# A minibinder against a Streptomyces Imm1 family immunity protein

Target sequence (possibly one domain of the protein): MVGEDGEHVESVLSVGVNSESGYGALIWWCEDASVERVAAAAGVEVAEHVWVSVNPSPPDRDPKVTSDPWCPSYFDRISALPLTEIRAAVEEYFRTGDGLRPSGIEWAKGNFNGEFYSDGK

Starting binder, 91 residues: MRRRRRRRFFRLREAIEALRRRLGSRRSRIRLRLSFEGAEPSAEAEEWLAELLEAMAKAVAESKSDSFEIDIIFSKSAENWFLKIKFVRAN

This is the structural model for those sequences.
């Protein structure tokens, strides 16, 4: 293993925003080429799954945050965070520059369309 | 006295250009894509997006990373906005 300080992993941070409700939600995953590096830095489970934001105090009404611009899907209500928290997570992602999952929010397993991972239940 | 349509997106355009300048100065490969599906953003949506882009530009300036690629894709349905931000290994 060679790489050290400053090298980033390849990852994607998707951000949905509903400006009228004042909520957004996030999806994060690493690219296949970075799975080993993410596993070393954050754990195998983080590297092998898609992660969706979680609000421990979700709004009572669905804030209607779109999870995909090209098809009609929405984040679950419990994924939705106030826009200030969305901004902070995006700022962290850019500021650290390492491509890792922003640490200031909670995450749960999910899918690329923003739905939580159903283990068949 | 007709307002020019371009003034509605002035702040957003300034924020995008600020981000491009900061990314370019780091020898980064940059992909910025904007997609508006016929509807104009509300003033509130435009303001929030501009503020986010300005915050991203500041955060990039503080970053220690030597290189990265960012794809920013805005897509809009009626009242929702979507961003996809991607870190990739620089060429």
């Amino acid at each position: 293993m060679v790489g050290e300080d400053g090298e980033h992993v390849e990852s994607v941070l998707s951000v949905g925003v509903n400006s009228e409700s004042g909520y957004g939600a996030l999806i994060w995953w690493c690219e296949d080429a970075s799975v080993e590096r993410v596993a070393a830095a954050a754990g195998v489970e983080v590297a092998e799954h898609v992660w969706v934001s979680v609000n421990p105090s979700p709004p009572d009404r669905d804030p209607k945050v779109t999870s995909d611009p090209w098809c009609p899907s929405y984040f679950d209500r419990i994924s939705a965070l106030p826009l200030t928290e969305i901004r902070a997570a995006v700022e962290e992602y850019f500021r650290t520059g390492d491509g890792l999952r922003p640490s200031g929010i909670e995450w749960a397993k999910g899918n690329f369309n923003g739905e939580f991972y159903s283990d068949g239940k | 006295m007709r307002r020019r349509r371009r003034r509605r997106f002035f702040r957003l355009r300034e924020a995008i250009e600020a981000l491009r300048r900061r990314l370019g100065s780091r020898r980064s490969r940059i992909r910025l894509r904007l997609s508006f599906e016929g509807a104009e953003p509300s003033a509130e949506a435009e303001e929030w997006l501009a503020e986010l882009l300005e915050a991203m530009a500041k955060a990039v300036a503080e970053s220690k990373s030597d290189s990265f690629e960012i794809d920013i894709i805005f897509s809009k349905s009626a009242e929702n906005w979507f961003l996809k931000i991607k870190f990739v290994r620089a060429n």

The site combines a target strand, Ser11 to Asn18, a helical face from Leu83 to Thr96, and nearby loops, including Thr66 to Trp70. The binder pairs its third strand with the target strand and lays its second helix against the helical face.

All structures and binding changes here are computed by a predictive model, not measured. Each variant is built on and compared with the template, the best design so far.

## The paired strand and its flanking loops

The first variant carries E79S and R89Q. Binder Glu79 lies against the like-charged target Glu20, while Arg89 bonds to the target backbone at His8 and Glu10, near target Arg37. The predicted effect is neutral, and the template stays. Ser79 gains a backbone hydrogen bond with target Ser19, and Gln89 has one with His8. Relieving these like-charge pairings apparently offers little net benefit.

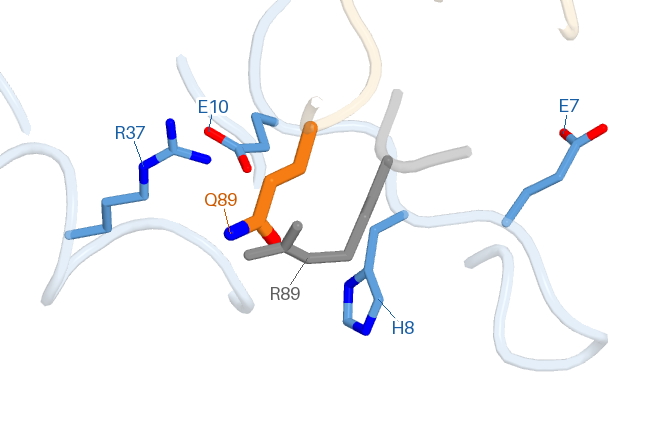
R89Q near target His8, Glu10 and Arg37, with the old side chain gray, the new one orange and target residues blue. The close-ups each come from a single predicted structure, whose polar contacts are dashed; the discussion ignores those that don't recur across predictions.

E44N alters a helix residue that grazes target Ser19, and L83E replaces a binder leucine that pairs with and rests against target Val15. This variant is predicted to bind worse. Asn44 remains peripheral, Glu83 has no lasting contact, and the binder shifts. A charge beside the hydrophobic valine probably disrupts strand pairing.

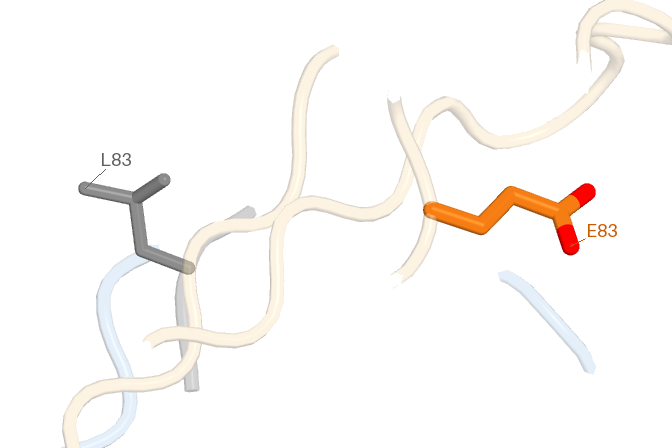
L83E, with the template superimposed on the variant.

E79D shortens the acid beside target Glu20, and N80E replaces an asparagine that touches target Asn18 and hydrogen-bonds to Thr66. The pair is expected to give a stronger binder and becomes the template. Asp79 hydrogen-bonds to target Ser19 through both backbone and side chain, and Glu80 reaches target Tyr74. Better anchoring of the strand's start may outweigh the remaining repulsion from Glu20.

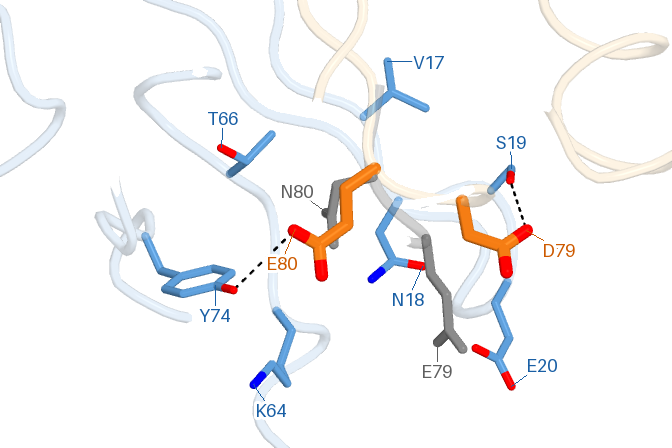
E79D and N80E among target Asn18, Ser19, Glu20, Thr66 and Tyr74.

Next come E80Y and I85V. Binder Glu80 holds the bond to Tyr74, and Ile85 pairs with target Leu13 while touching Val90, Tyr93 and Phe94. The variant ranks worse. Tyr80 bonds to target Asn18 instead, and Val85 no longer reaches Val90. The smaller side chain may underfill this hydrophobic patch, though either mutation could be responsible.

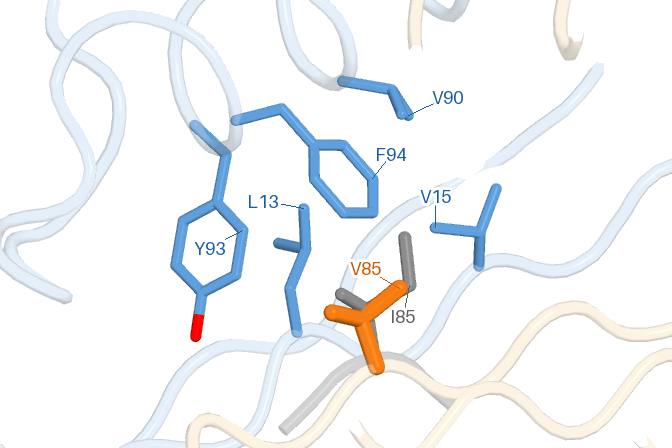
I85V beside target Leu13, Val90, Tyr93 and Phe94.

W81I changes a binder residue that pairs with target Val17 through its backbone, and I85L revisits the same patch. The predicted effect is positive, and both are carried forward. Ile81 keeps the pairing. Leu85 trades Tyr93 for the side chains of target Leu13 and Val15, retaining Val90 and Phe94. Leucine's shape may better fill the space between the target's strand and helix, although its share of the gain is unknown.

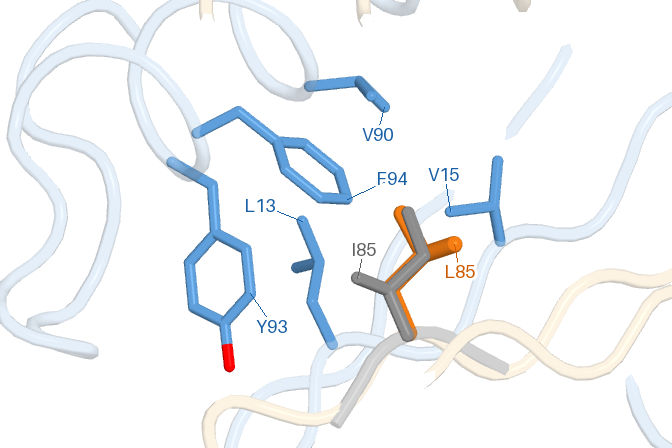
I85L among target Leu13, Val15, Val90, Tyr93 and Phe94.

## The strand's far end

E51K reverses a binder charge that forms a salt bridge with target Arg87. F87A removes a binder ring lying against target Glu10, Tyr93 and Gly97 to Gly99. Predicted binding is essentially unchanged, so the template stays. Lys51 only skims the arginine, while Ala87 keeps the backbone bonds and the Tyr93 contact. Neither bridge nor ring seems essential, unless new binder contacts near target Gly6 and His8 compensate.

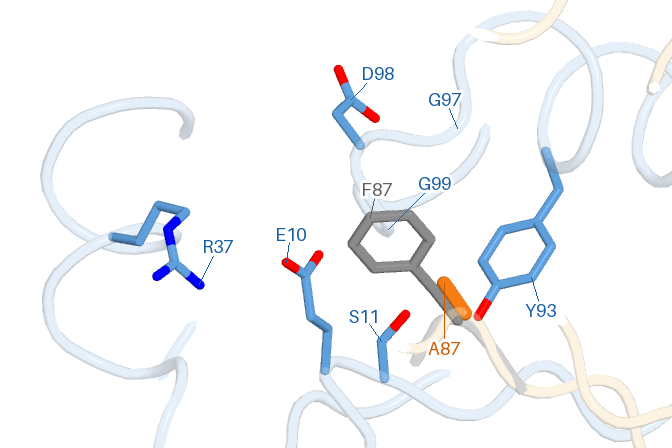
F87A near target Glu10, Ser11, Tyr93 and Gly97 to Gly99.

K64S changes a binder loop residue with no stable contact, and K86F replaces a lysine lying against target Val9 and Val12. Together they are predicted to impair binding. Ser64 brushes target Gly97, and Phe86 touches the same valines. Binder Ser65 loses Gly97 and Leu85 loses Val15, so small rearrangements may be the cost.

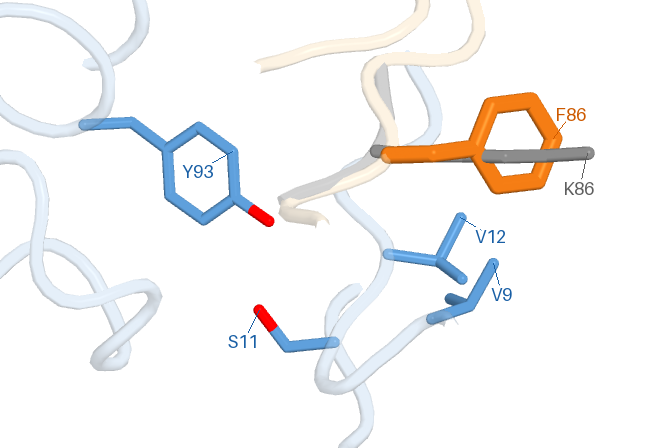
K86F beside target Val9 and Val12.

G38P alters a binder loop away from the target. F87P replaces the phenylalanine, which also makes backbone bonds to target Glu10, Ser11 and Tyr93. This variant is predicted to bind better and becomes the template. Pro38 stays out of contact, while Pro87 gives up those bonds and nestles against target His8 and Tyr93. Binder Glu80 now bonds to target Thr66, and Lys86 forms a salt bridge with target Glu31. Either proline might help by stiffening the backbone.

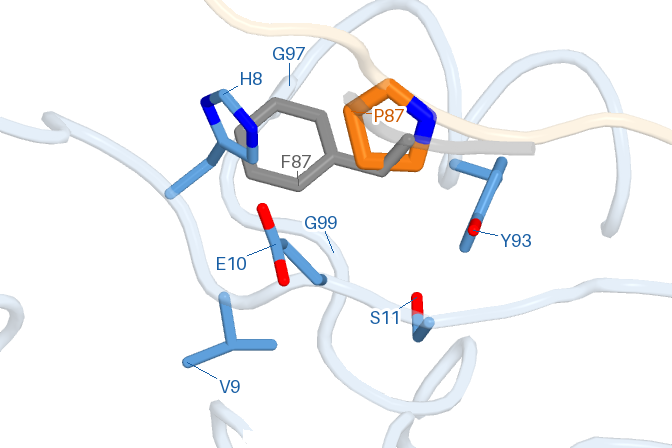
F87P near target His8, Ser11 and Tyr93.

## The helical face and the Trp70 loop

W48F and E51D shrink two binder helix residues. Trp48 covers target Val17, Leu83 and Ile86, and Glu51 pairs with target Arg87. The result is expected to be a weaker binder. Asp51 preserves the salt bridge, but Phe48 misses Ile86, suggesting that this patch needs the larger ring.

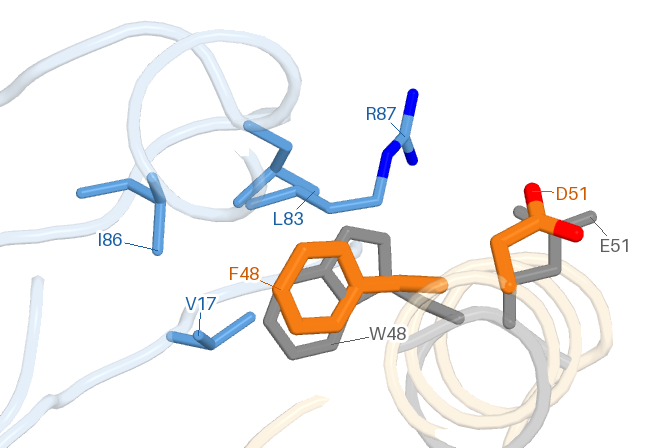
W48F and E51D facing target Val17, Leu83, Ile86 and Arg87.

I70Y and L85I change binder residues that both touch target Phe94, with Leu85 also contacting Leu13 and Val90. The predicted effect is strongly negative. Tyr70 still meets Phe94, but Ile85 loses steady contact, including its strand pairing. Since isoleucine pairs normally in earlier templates, crowding by the tyrosine is a plausible cause.

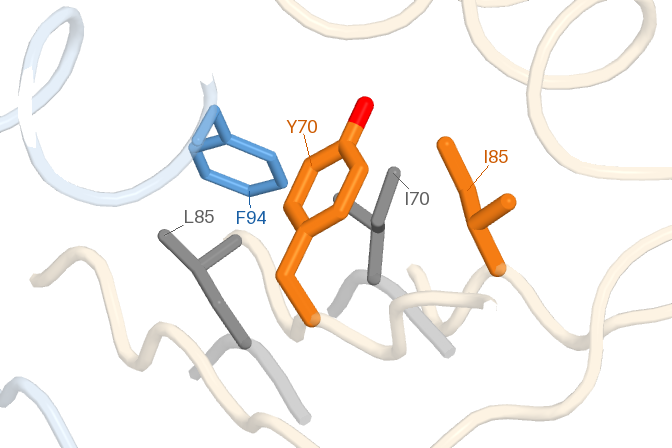
L85I and I70Y with target Phe94, the template superimposed on the variant.

E44R changes the binder residue at the edge of target Ser19, and I73E replaces an isoleucine resting on target Pro69 and Trp70. The variant ranks worse. Arg44 gains contact with Ser19 and Glu20, but Glu73 hardly reaches either ring. A carboxylate is probably a poor partner for that nonpolar surface.

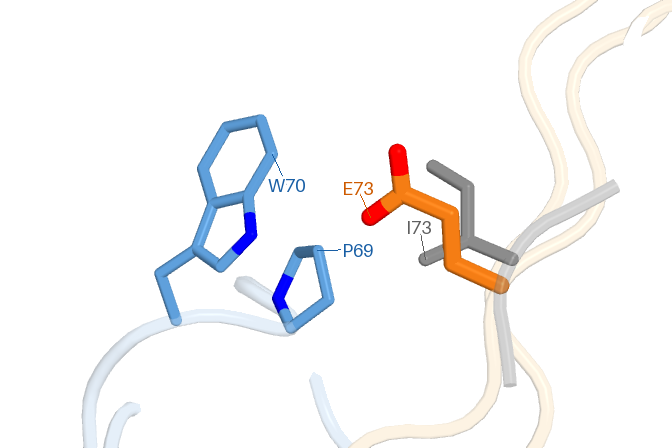
I73E beside target Pro69 and Trp70.

I73E appears again with K86R, which replaces the binder lysine bridging to target Glu31. This combination is predicted to bind far worse. Arg86 keeps the bridge, and Glu73 again largely loses Pro69 and Trp70. That repeat supports a hydrophobic residue at 73, but the contacts do not explain the larger drop.

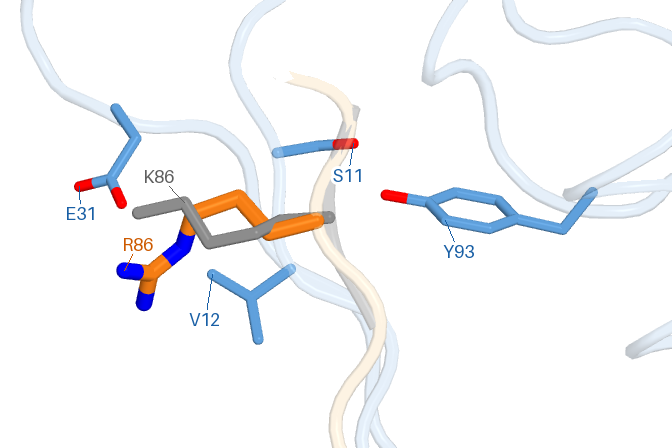
K86R near target Ser11, Val12, Glu31 and Tyr93.

A55I enlarges a binder residue lying against target Arg87 and Glu91, while D79E lengthens the aspartate bonded to target Ser19. They are predicted to impair binding severely. Ile55 keeps the same neighbors, but the binder moves and Glu79 loses contact. Glutamate at 79 does touch the target in the starting design, so the bulkier Ile55 may be what displaces the binder.

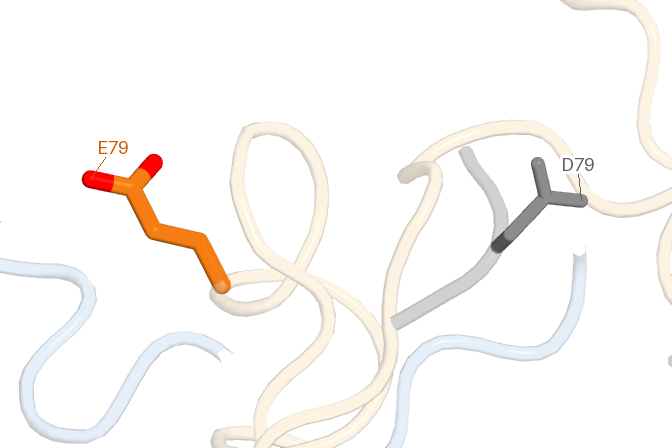
D79E, with the template superimposed on the variant.

## The strand and its neighboring loops

S35T alters a binder serine touching target Trp70, and P87L replaces the proline against target His8 and Tyr93. The predicted effect is negative. Thr35 loses Trp70, whereas Leu87 restores backbone bonds to target Ser11 and Tyr93 and reaches Gly97 and Gly99. The binder's links to target Thr66 through Glu80 and to Glu31 through Lys86 disappear, so local gains at 87 may be offset elsewhere.

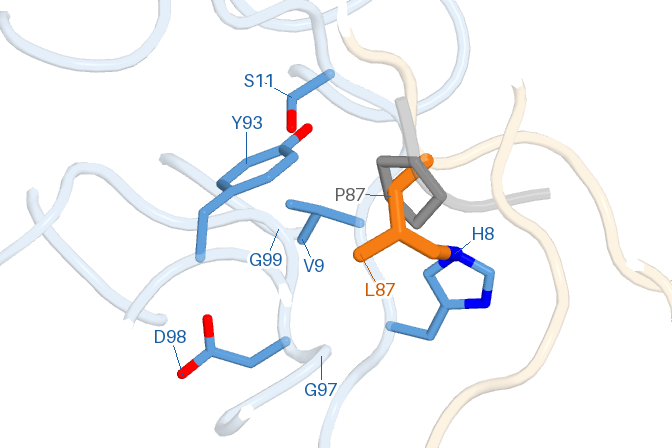
P87L among target His8, Ser11, Tyr93, Gly97 and Gly99.

S75R changes a binder residue without steady contact. F82Y adds a hydroxyl to a binder ring seated against target Gly16 and Thr66 to Pro69. The variant is expected to be a much weaker binder. Arg75 reaches target Thr66 and Pro69, Tyr82 moves out to Trp70, and the binder shifts, breaking Asp79's bonds to Ser19. The pocket may lack room for the hydroxyl, or the arginine may intrude on the loop.

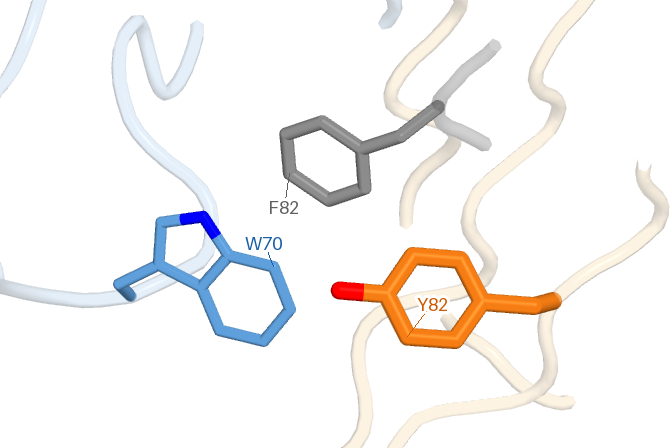
F82Y beside target Trp70, with the template superimposed on the variant.

K84I replaces a binder lysine that skims target Leu13 and Ser14, and K86R again changes the partner of target Glu31. This variant ranks worse. Ile84 makes only faint contact, and Arg86 forms no salt bridge here. Both variants containing Arg86 fall behind, with or without the bridge, so lysine seems preferable, though the mutation is never tested alone.

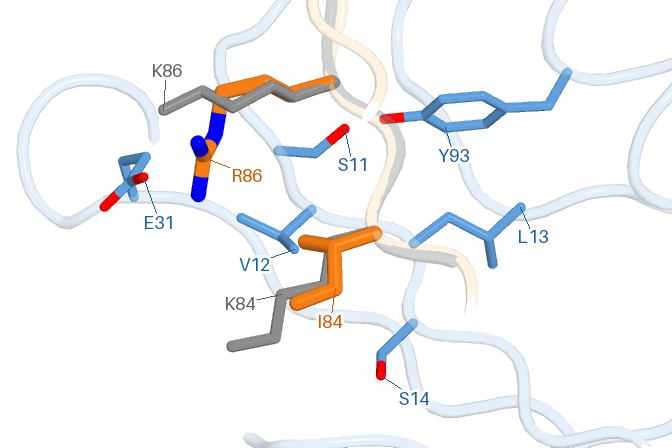
K86R and K84I near target Val12, Leu13, Ser14 and Glu31.

## What the target wants

The best design carries G38P, E79D, N80E, W81I, I85L and F87P. It is predicted to bind far better than the start, with a confidently modelled interface.

Final sequence: MRRRRRRRFFRLREAIEALRRRLGSRRSRIRLRLSFEPAEPSAEAEEWLAELLEAMAKAVAESKSDSFEIDIIFSKSADEIFLKLKPVRAN

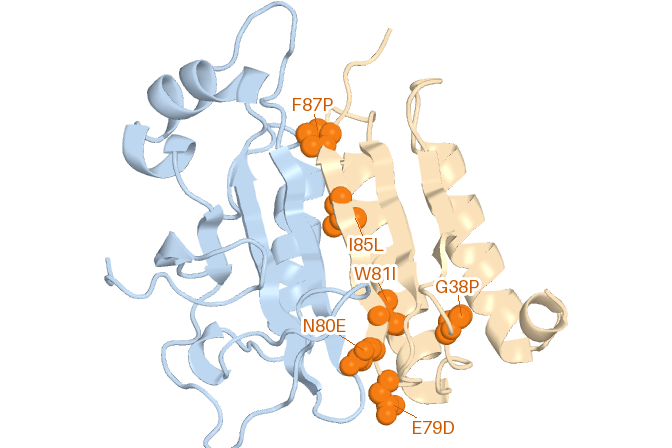
The final complex, with the target pale blue, the binder pale orange and mutated side chains as orange spheres.

Because mutations come in pairs, individual preferences are inferences. The predictions favor a binder strand whose positions 81, 83 and 85 pair with target Val17, Val15 and Leu13, with leucines at 83 and 85. Around it, they favor binder Phe82 against the target's Thr66 to Pro69 loop, Ile73 on Pro69 and Trp70, and Ile70 on Phe94. On the binder helix, large Trp48, hydrophobic Leu52 and Met56, and small Ala55 fit the target's helical face.

At the strand's ends, the favored arrangement has binder Asp79 and Glu80 hydrogen-bonding to target Ser19 and Thr66, Lys86 meeting Glu31, and a compact Pro87 against His8 and Tyr93. The predictions argue against charges at binder positions 73 and 83, extra bulk at 55, 70 or 82, smaller residues at 48 or 85, and arginine at 86.